Engineer: The target is a periplasmic protein from Neisseria sp. 3986: MKKTFTALLISAAAASPLAMAKDVNIAENTSGLPAAQVENIARAAMALGAKEPLVIQKSADGVRISGSDSAVCQVKLSQDANPKILNVSCKK

The starting nanobody, numbered sequentially, is: QVQLVESGGGLVQPGRSLRLSCAASGYSVSDYSRAWYRQAPGKQRELVASIFISGQINYADSVKGRFTISRDNGKNTVYLQMNSLKPEDTAVYYCNVFGSDYWGQGTQVTVSS

In silico complex, binder last:
Amino acid sequence: MKKTFTALLISAAAASPLAMAKDVNIAENTSGLPAAQVENIARAAMALGAKEPLVIQKSADGVRISGSDSAVCQVKLSQDANPKILNVSCKK
Amino acid sequence: QVQLVESGGGLVQPGRSLRLSCAASGYSVSDYSRAWYRQAPGKQRELVASIFISGQINYADSVKGRFTISRDNGKNTVYLQMNSLKPEDTAVYYCNVFGSDYWGQGTQVTVSS
């Protein structure tokens, strides 16, 4: 006789920081920033209306992000060792 | 260690209002840009509103004119005033340090008749 042992998987619904579900499509990145920071900045531009694929270029005080829909976002970054997003301005 | 705690969610009827709060510990609210995101079941998380260090504010088109983001530096707290709520606003709302991996645990907002 065979007894089937059903393991009860208790999966806690993750309520902590929800993982972003997918990678951002970046066609070009010349910013020189670390990849994790670039991804966060790209998601910020997409949240404000830029459409993939994105082109990310260094600018005088941060980065400029161009979307496929002609949206252009200027991301202003602080000048310290751990740059913070100071402002994001997007225009079509 | 940075911690964000959301509060103020609940179940309300369409057309009613709620005010969400995001209290921060470990740093000042004026030192970082903040955002509210929301995620409905089966959908991707979306930006709702942001308030930048510069004082600039942005809203998603779906909430403009109904939602207002604000901050109180003395209480180290960012708020989201949600007026004229619709069933489509039903979601878990998350506070975030904009452009970062620092997230709160979320607060449920349910708009249902």

Analyst: All structures and binding changes here are computed by a model, not measured.

Engineer: What happens with histidine in place of the binder's Ser54 and aspartate in place of Asn58? Ser54 shares a backbone hydrogen bond with target Leu86, and Asn58 grazes target Leu48 and Val88.

Analyst: Predicted binding is reduced, so the starting design remains the reference. The variant cannot be placed reliably on the target, and either replacement could be responsible.

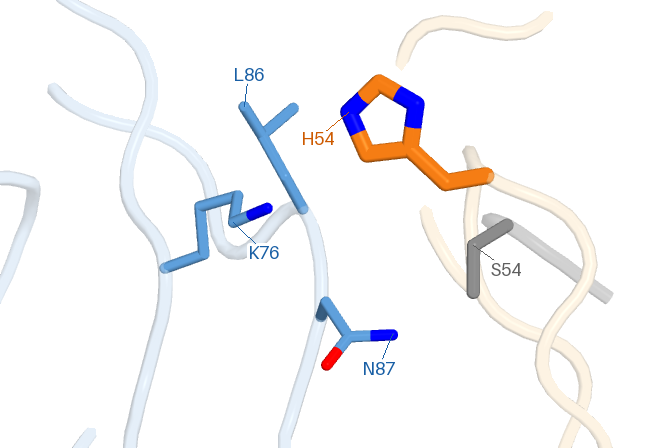
Histidine in place of Ser54 near target Lys76, Leu86 and Asn87, with the old side chain gray, the new one orange and the target blue. These views use one predicted model apiece and draw its polar contacts as dashes; the text goes by what most predictions agree on, which may be fewer bonds.

Engineer: What about methionine in place of Ser33, the CDR1 residue that hydrogen-bonds to the backbone of target Ile85?

Analyst: That is predicted to be deleterious, and no dependable binding mode emerges. Methionine is longer and has no hydroxyl, so it may fit poorly against the target's backbone.

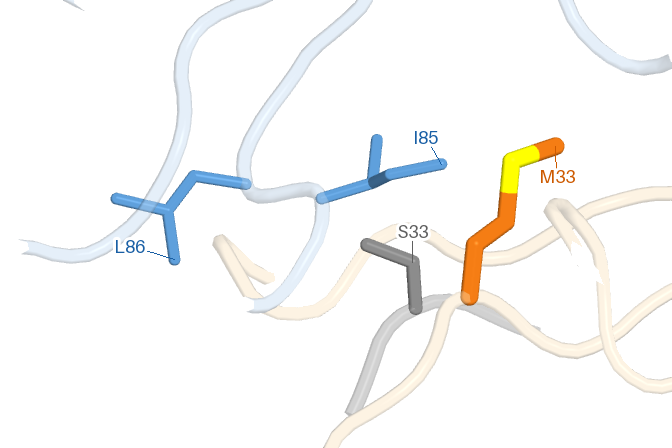
Methionine in place of Ser33, beside target Ile85 and Leu86.

Engineer: In CDR2, Ile53 rests against target Leu86. How does arginine in place of Ile53 fare?

Analyst: It is a poorer predicted binder than the reference. Its contacts are uncertain, but a flexible, charged side chain is plausibly a worse partner for leucine than a compact hydrophobic one.

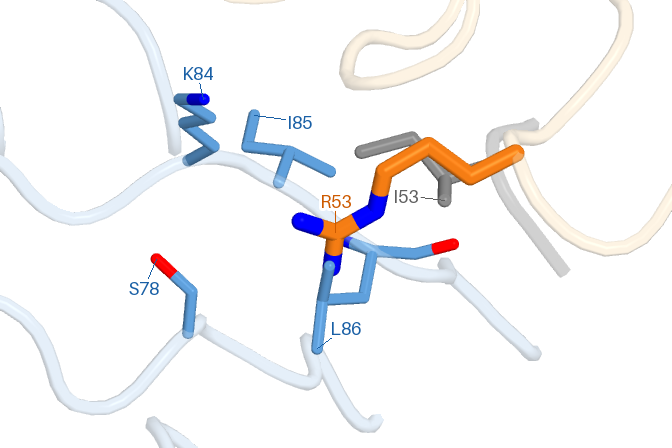
Arginine in place of Ile53, overlaid on the reference pose near target Lys84, Ile85 and Leu86.

Engineer: Take glutamate in place of Tyr32 together with aspartate in place of Phe98. The tyrosine lies against target Lys84, and the phenylalanine, in CDR3, against target Ala44 and Ile85.

Analyst: The pair is predicted to destabilize the complex, leaving its geometry unclear. Trading two aromatic rings for acids may cost contact surface, though their separate effects are unknown.

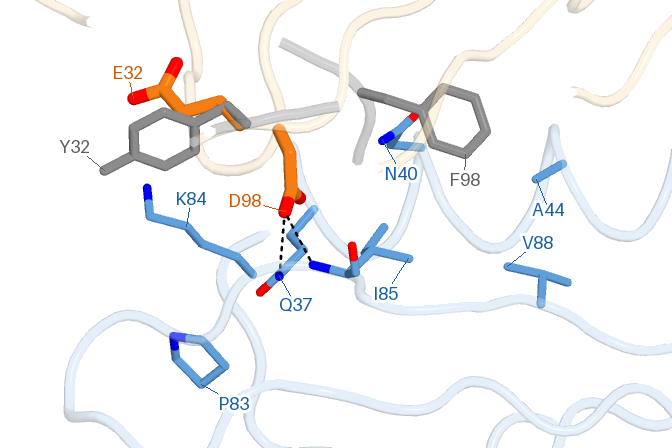
Glutamate in place of Tyr32 and aspartate in place of Phe98, near target Ala44, Lys84 and Ile85.

Engineer: And leucine in place of Ser33, at that hydrogen bond to target Ile85?

Analyst: Predicted affinity is lower, with no trustworthy structure. Leucine and methionine both add bulk and remove the hydroxyl, which suggests a need for small size, hydrogen bonding or both.

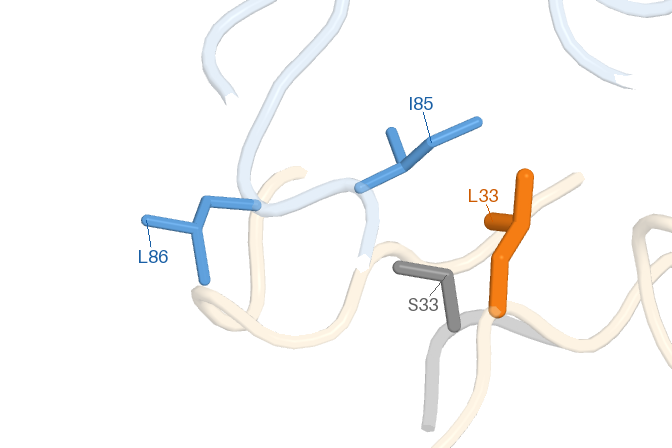
Leucine in place of Ser33, beside target Ile85 and Leu86.

Engineer: What does glutamate in place of Phe98 do, where the ring meets target Ala44 and Ile85?

Analyst: Predicted binding is greatly improved, and this variant becomes the reference. The nanobody shifts, and its Phe52 picks up target Leu48. Glu98 itself only brushes Ala44 and Ile85, so its contacts don't explain so large a gain. Still, the position evidently accepts an acid.

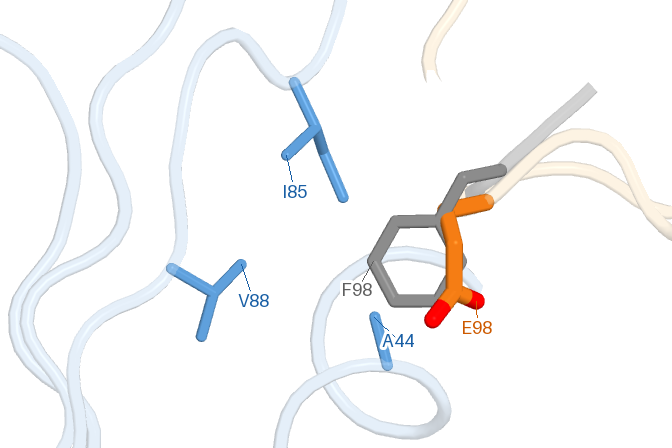
Glutamate in place of Phe98, near target Ala44, Ile85 and Val88.

Engineer: On that background, what about isoleucine in place of Ser100, which has only a glancing contact with target Asn40?

Analyst: It is predicted to be strongly deleterious, and the binder's placement becomes uncertain. Such a light contact hardly accounts for that. A branched hydrophobic side chain may disturb the shape of CDR3.

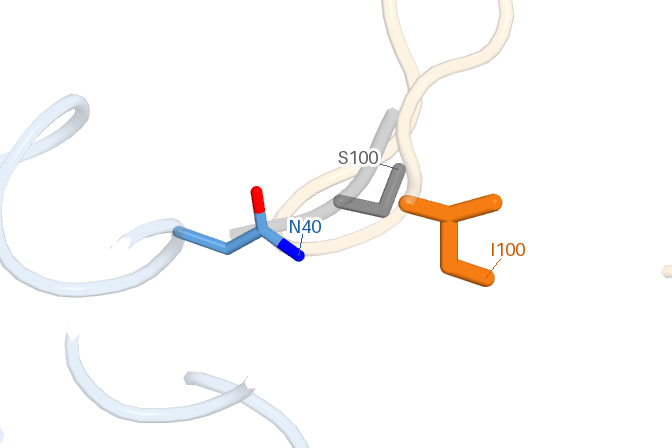
Isoleucine in place of Ser100, overlaid on the reference pose near target Asn40.

Engineer: Arg34, in CDR1, makes no consistent contact with the target. What comes of asparagine in place of Arg34?

Analyst: Predicted affinity is much lower, and no clear docking arrangement remains. Target contacts offer no explanation. The arginine may instead support the nanobody's own binding loops.

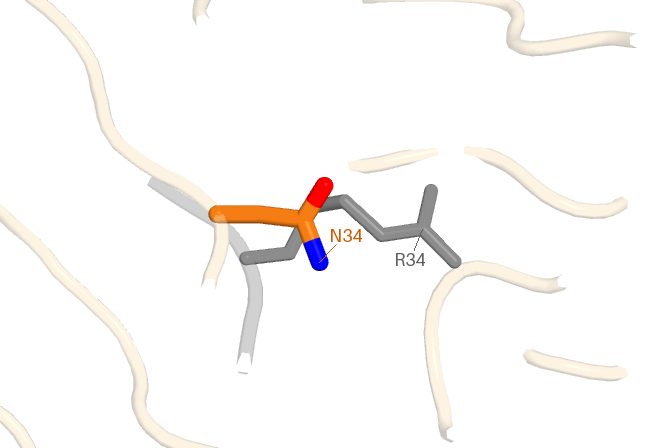
Asparagine in place of Arg34, with no target residue near enough to draw.

Engineer: In the reference, Ser54 hydrogen-bonds to the backbone of target Leu86 and both touches and hydrogen-bonds to target Asn87. How about asparagine in place of Ser54?

Analyst: The variant is a much poorer predicted binder, without a reliable interface to inspect. Serine sits close against a target strand, and the larger amide probably cannot keep the same hydrogen-bond geometry.

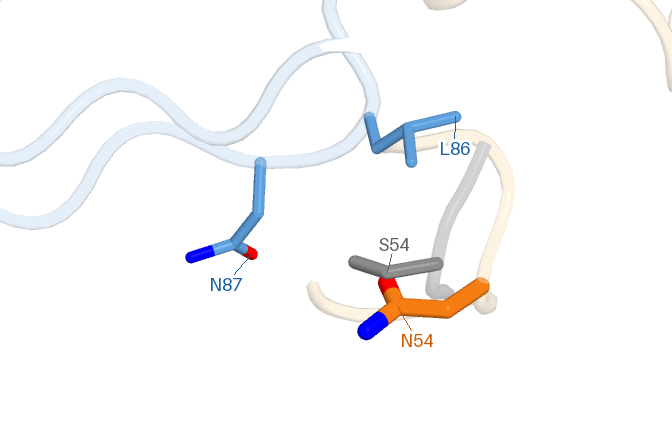
Asparagine in place of Ser54, overlaid on the reference pose beside target Leu86 and Asn87.

Engineer: Consider phenylalanine in place of Gly99. This CDR3 glycine only skims target Asn40, Ile41, Ala44 and Ile85.

Analyst: That is predicted to stabilize the complex greatly, so Phe99 joins Glu98 in the reference. The ring lies on the target helix at Arg43, Ala44 and Ala47, where the small alanines likely leave a hydrophobic patch that glycine cannot cover.

The binder also repositions. Its Glu98 now makes a backbone hydrogen bond to target Asn40, and sits against target Ile85 while hydrogen-bonding to that residue's backbone. Binder Phe52 loses target Leu48, and Ser54 loses its bond to target Asn87.

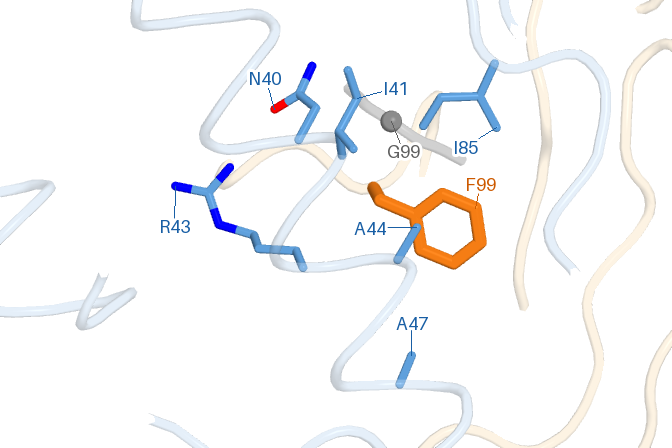
Phenylalanine in place of Gly99, near target Asn40, Arg43, Ala44 and Ala47.

Engineer: What about threonine in place of Ser54, which still hydrogen-bonds to the backbone of target Leu86?

Analyst: Predicted binding is essentially unchanged, so serine stays. Threonine keeps those bonds and adds contact with Leu86. Binder Phe52 regains target Leu48, while Ile53 loses target Lys84. Unlike asparagine or histidine, threonine is small and retains a hydroxyl, which may be why it is tolerated.

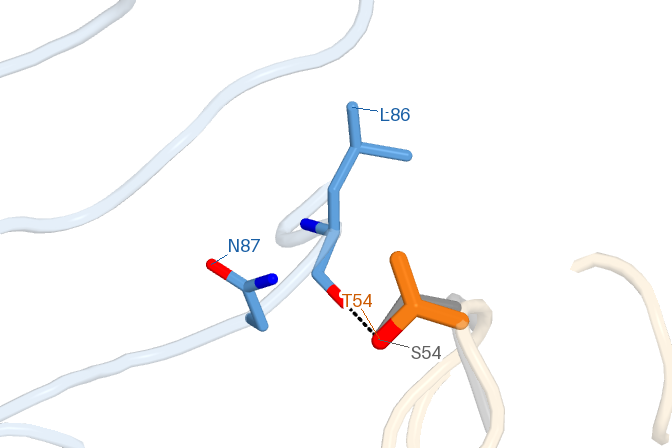
Threonine in place of Ser54, beside target Leu86 and Asn87.

Engineer: Asp101, in CDR3, lies against target Arg43 and forms a salt bridge with it. What is the effect of glutamine in place of Asp101?

Analyst: It is predicted to be about neutral and is not carried forward. Glutamine gives up Arg43 and touches target Ala19. Either the salt bridge contributes little, as is common for exposed ones, or the new contact compensates.

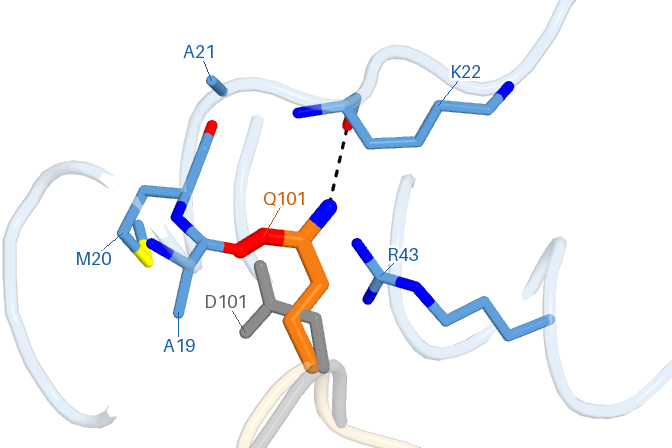
Glutamine in place of Asp101 near target Ala19 and Arg43, with the reference binder overlaid on the variant's pose.

Engineer: And tryptophan in place of Tyr32, against target Lys84?

Analyst: Predicted affinity is about the same, and the reference keeps tyrosine. Tryptophan also meets Lys84, to which binder Asp31 gains a backbone hydrogen bond. Either ring can presumably lie along the lysine's hydrocarbon stem.

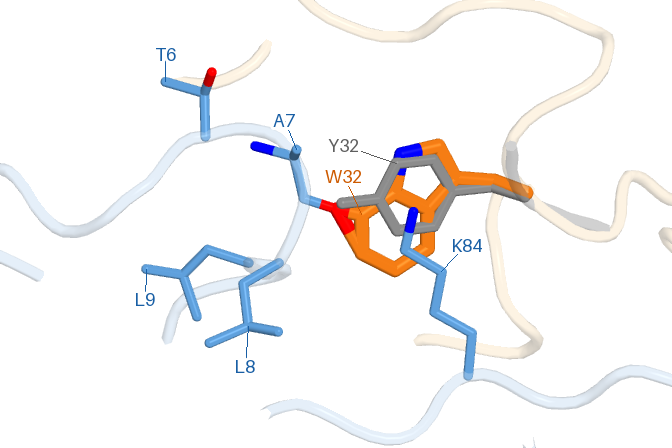
Tryptophan in place of Tyr32 near target Leu8, Leu9 and Lys84, with the reference binder overlaid on the variant's pose.

Engineer: How about asparagine in place of Gln56 with histidine in place of Asn58? In CDR2, Gln56 touches target Asn87 and hydrogen-bonds to the backbone of target Val88, while Asn58 contacts target Leu48.

Analyst: Together they are predicted to be beneficial, and both enter the reference. Asn56 stays against Asn87 and hydrogen-bonds to it instead of Val88. His58 keeps the Leu48 contact, while binder Phe99 loses target Arg43. The shorter amide may align better, or the histidine ring may cover leucine better, but neither can be credited alone.

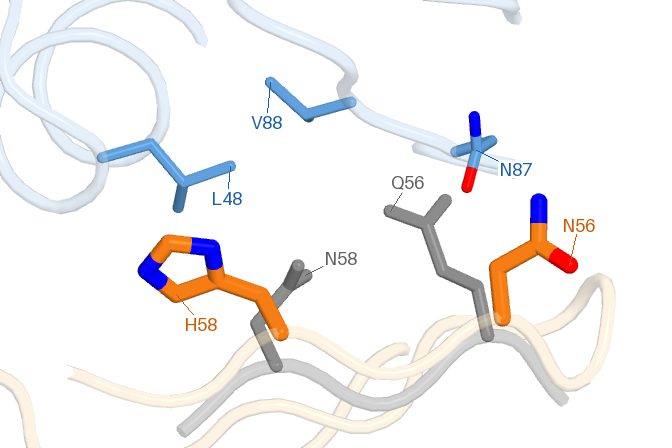
Asparagine in place of Gln56 and histidine in place of Asn58, near target Leu48, Asn87 and Val88.

Engineer: Take valine in place of Tyr32 with histidine in place of Phe99. The tyrosine contacts target Lys84, and the phenylalanine covers target Ala44 and Ala47.

Analyst: Predicted binding is sharply reduced. The nanobody moves, Val32 has no lasting contact, and His99 only grazes target Arg43. Binder Glu98 loses its backbone bond to target Asn40, and Asp101 no longer nestles against Arg43. Histidine may be too polar for the alanines and valine too short to reach the lysine, but the effects are not separated.

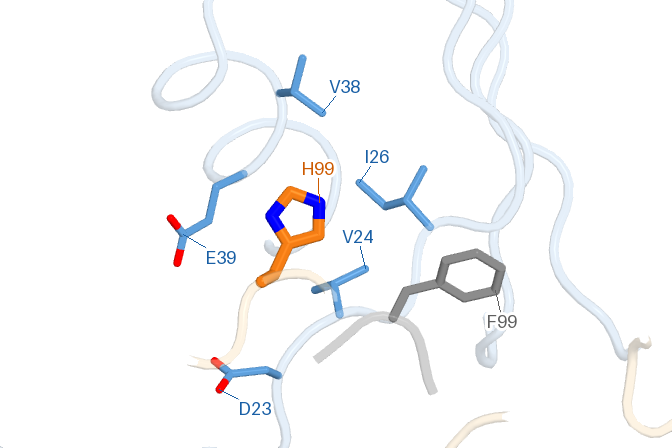
Histidine in place of Phe99 near target Ile26, Val38 and Glu39, with the reference binder overlaid on the variant's pose.

Engineer: What about leucine in place of Ile53, which now touches target Lys84 and Leu86?

Analyst: It is predicted to be roughly neutral, so isoleucine stays. Leucine keeps both contacts despite a shift in the binder's position, and binder Asp31 gains a backbone hydrogen bond to Lys84. Given the arginine result, hydrophobic character seems to matter more than branching.

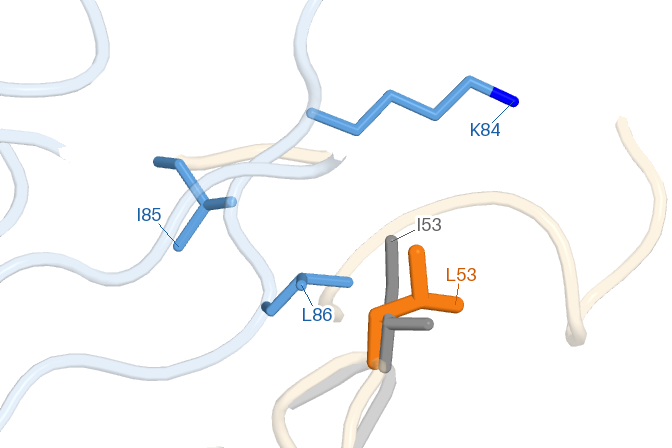
Leucine in place of Ile53 near target Lys84, Ile85 and Leu86, with the reference binder overlaid on the variant's pose.

Engineer: Phe52, in CDR2, lies across target Ile85, Asn87 and Val88. What happens with serine in place of Phe52?

Analyst: That is predicted to destabilize the complex severely, and no well-defined interface results. Serine is probably far too small and polar to cover the same surface.

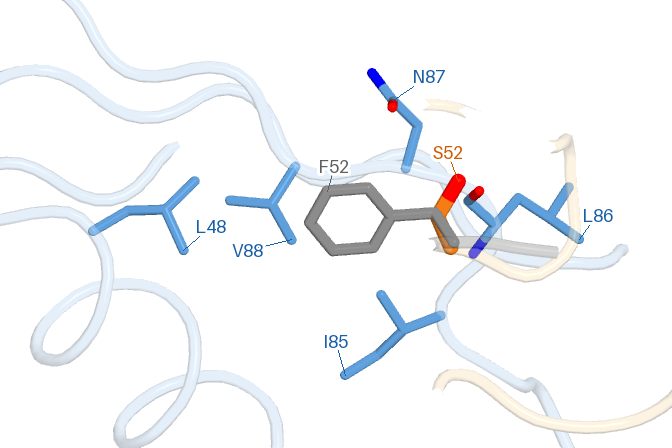
Serine in place of Phe52, overlaid on the reference pose near target Ile85, Asn87 and Val88.

Engineer: Which design is best overall?

Analyst: The one carrying Asn56, His58, Glu98 and Phe99. Its interface is modelled with confidence, and its predicted affinity is much higher than the starting design's: QVQLVESGGGLVQPGRSLRLSCAASGYSVSDYSRAWYRQAPGKQRELVASIFISGNIHYADSVKGRFTISRDNGKNTVYLQMNSLKPEDTAVYYCNVEFSDYWGQGTQVTVSS

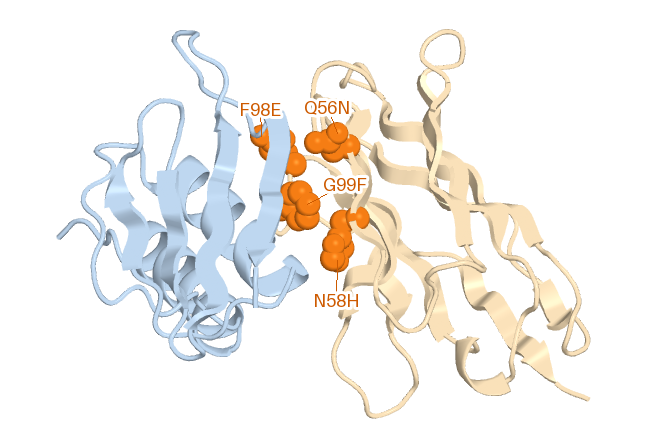
The final complex, with the target pale blue, the binder pale orange and the side chains that differ from the start as orange spheres.

Engineer: So what does this target want from a binder?

Analyst: The predictions favor engaging two surfaces. Along the target's loop and strand from Lys84 to Val88, they favor a large hydrophobic ring at binder position 52, an aliphatic side chain at 53, serine at 33, and serine or threonine at 54. Tyrosine or tryptophan serves at 32, and Asn56 and His58 are favored as a pair.

On the target helix, they favor binder Phe99 over Ala44 and Ala47, with the framework's Leu47 against target Ala47 and Leu48. Binder Glu98 links the two surfaces, while the salt bridge from Asp101 appears replaceable.

The predictions argue against bulky side chains at binder positions 33 and 54, arginine at 53 and serine at 52. They also favor keeping the binder's Arg34 and Ser100, despite how little of the target those residues touch.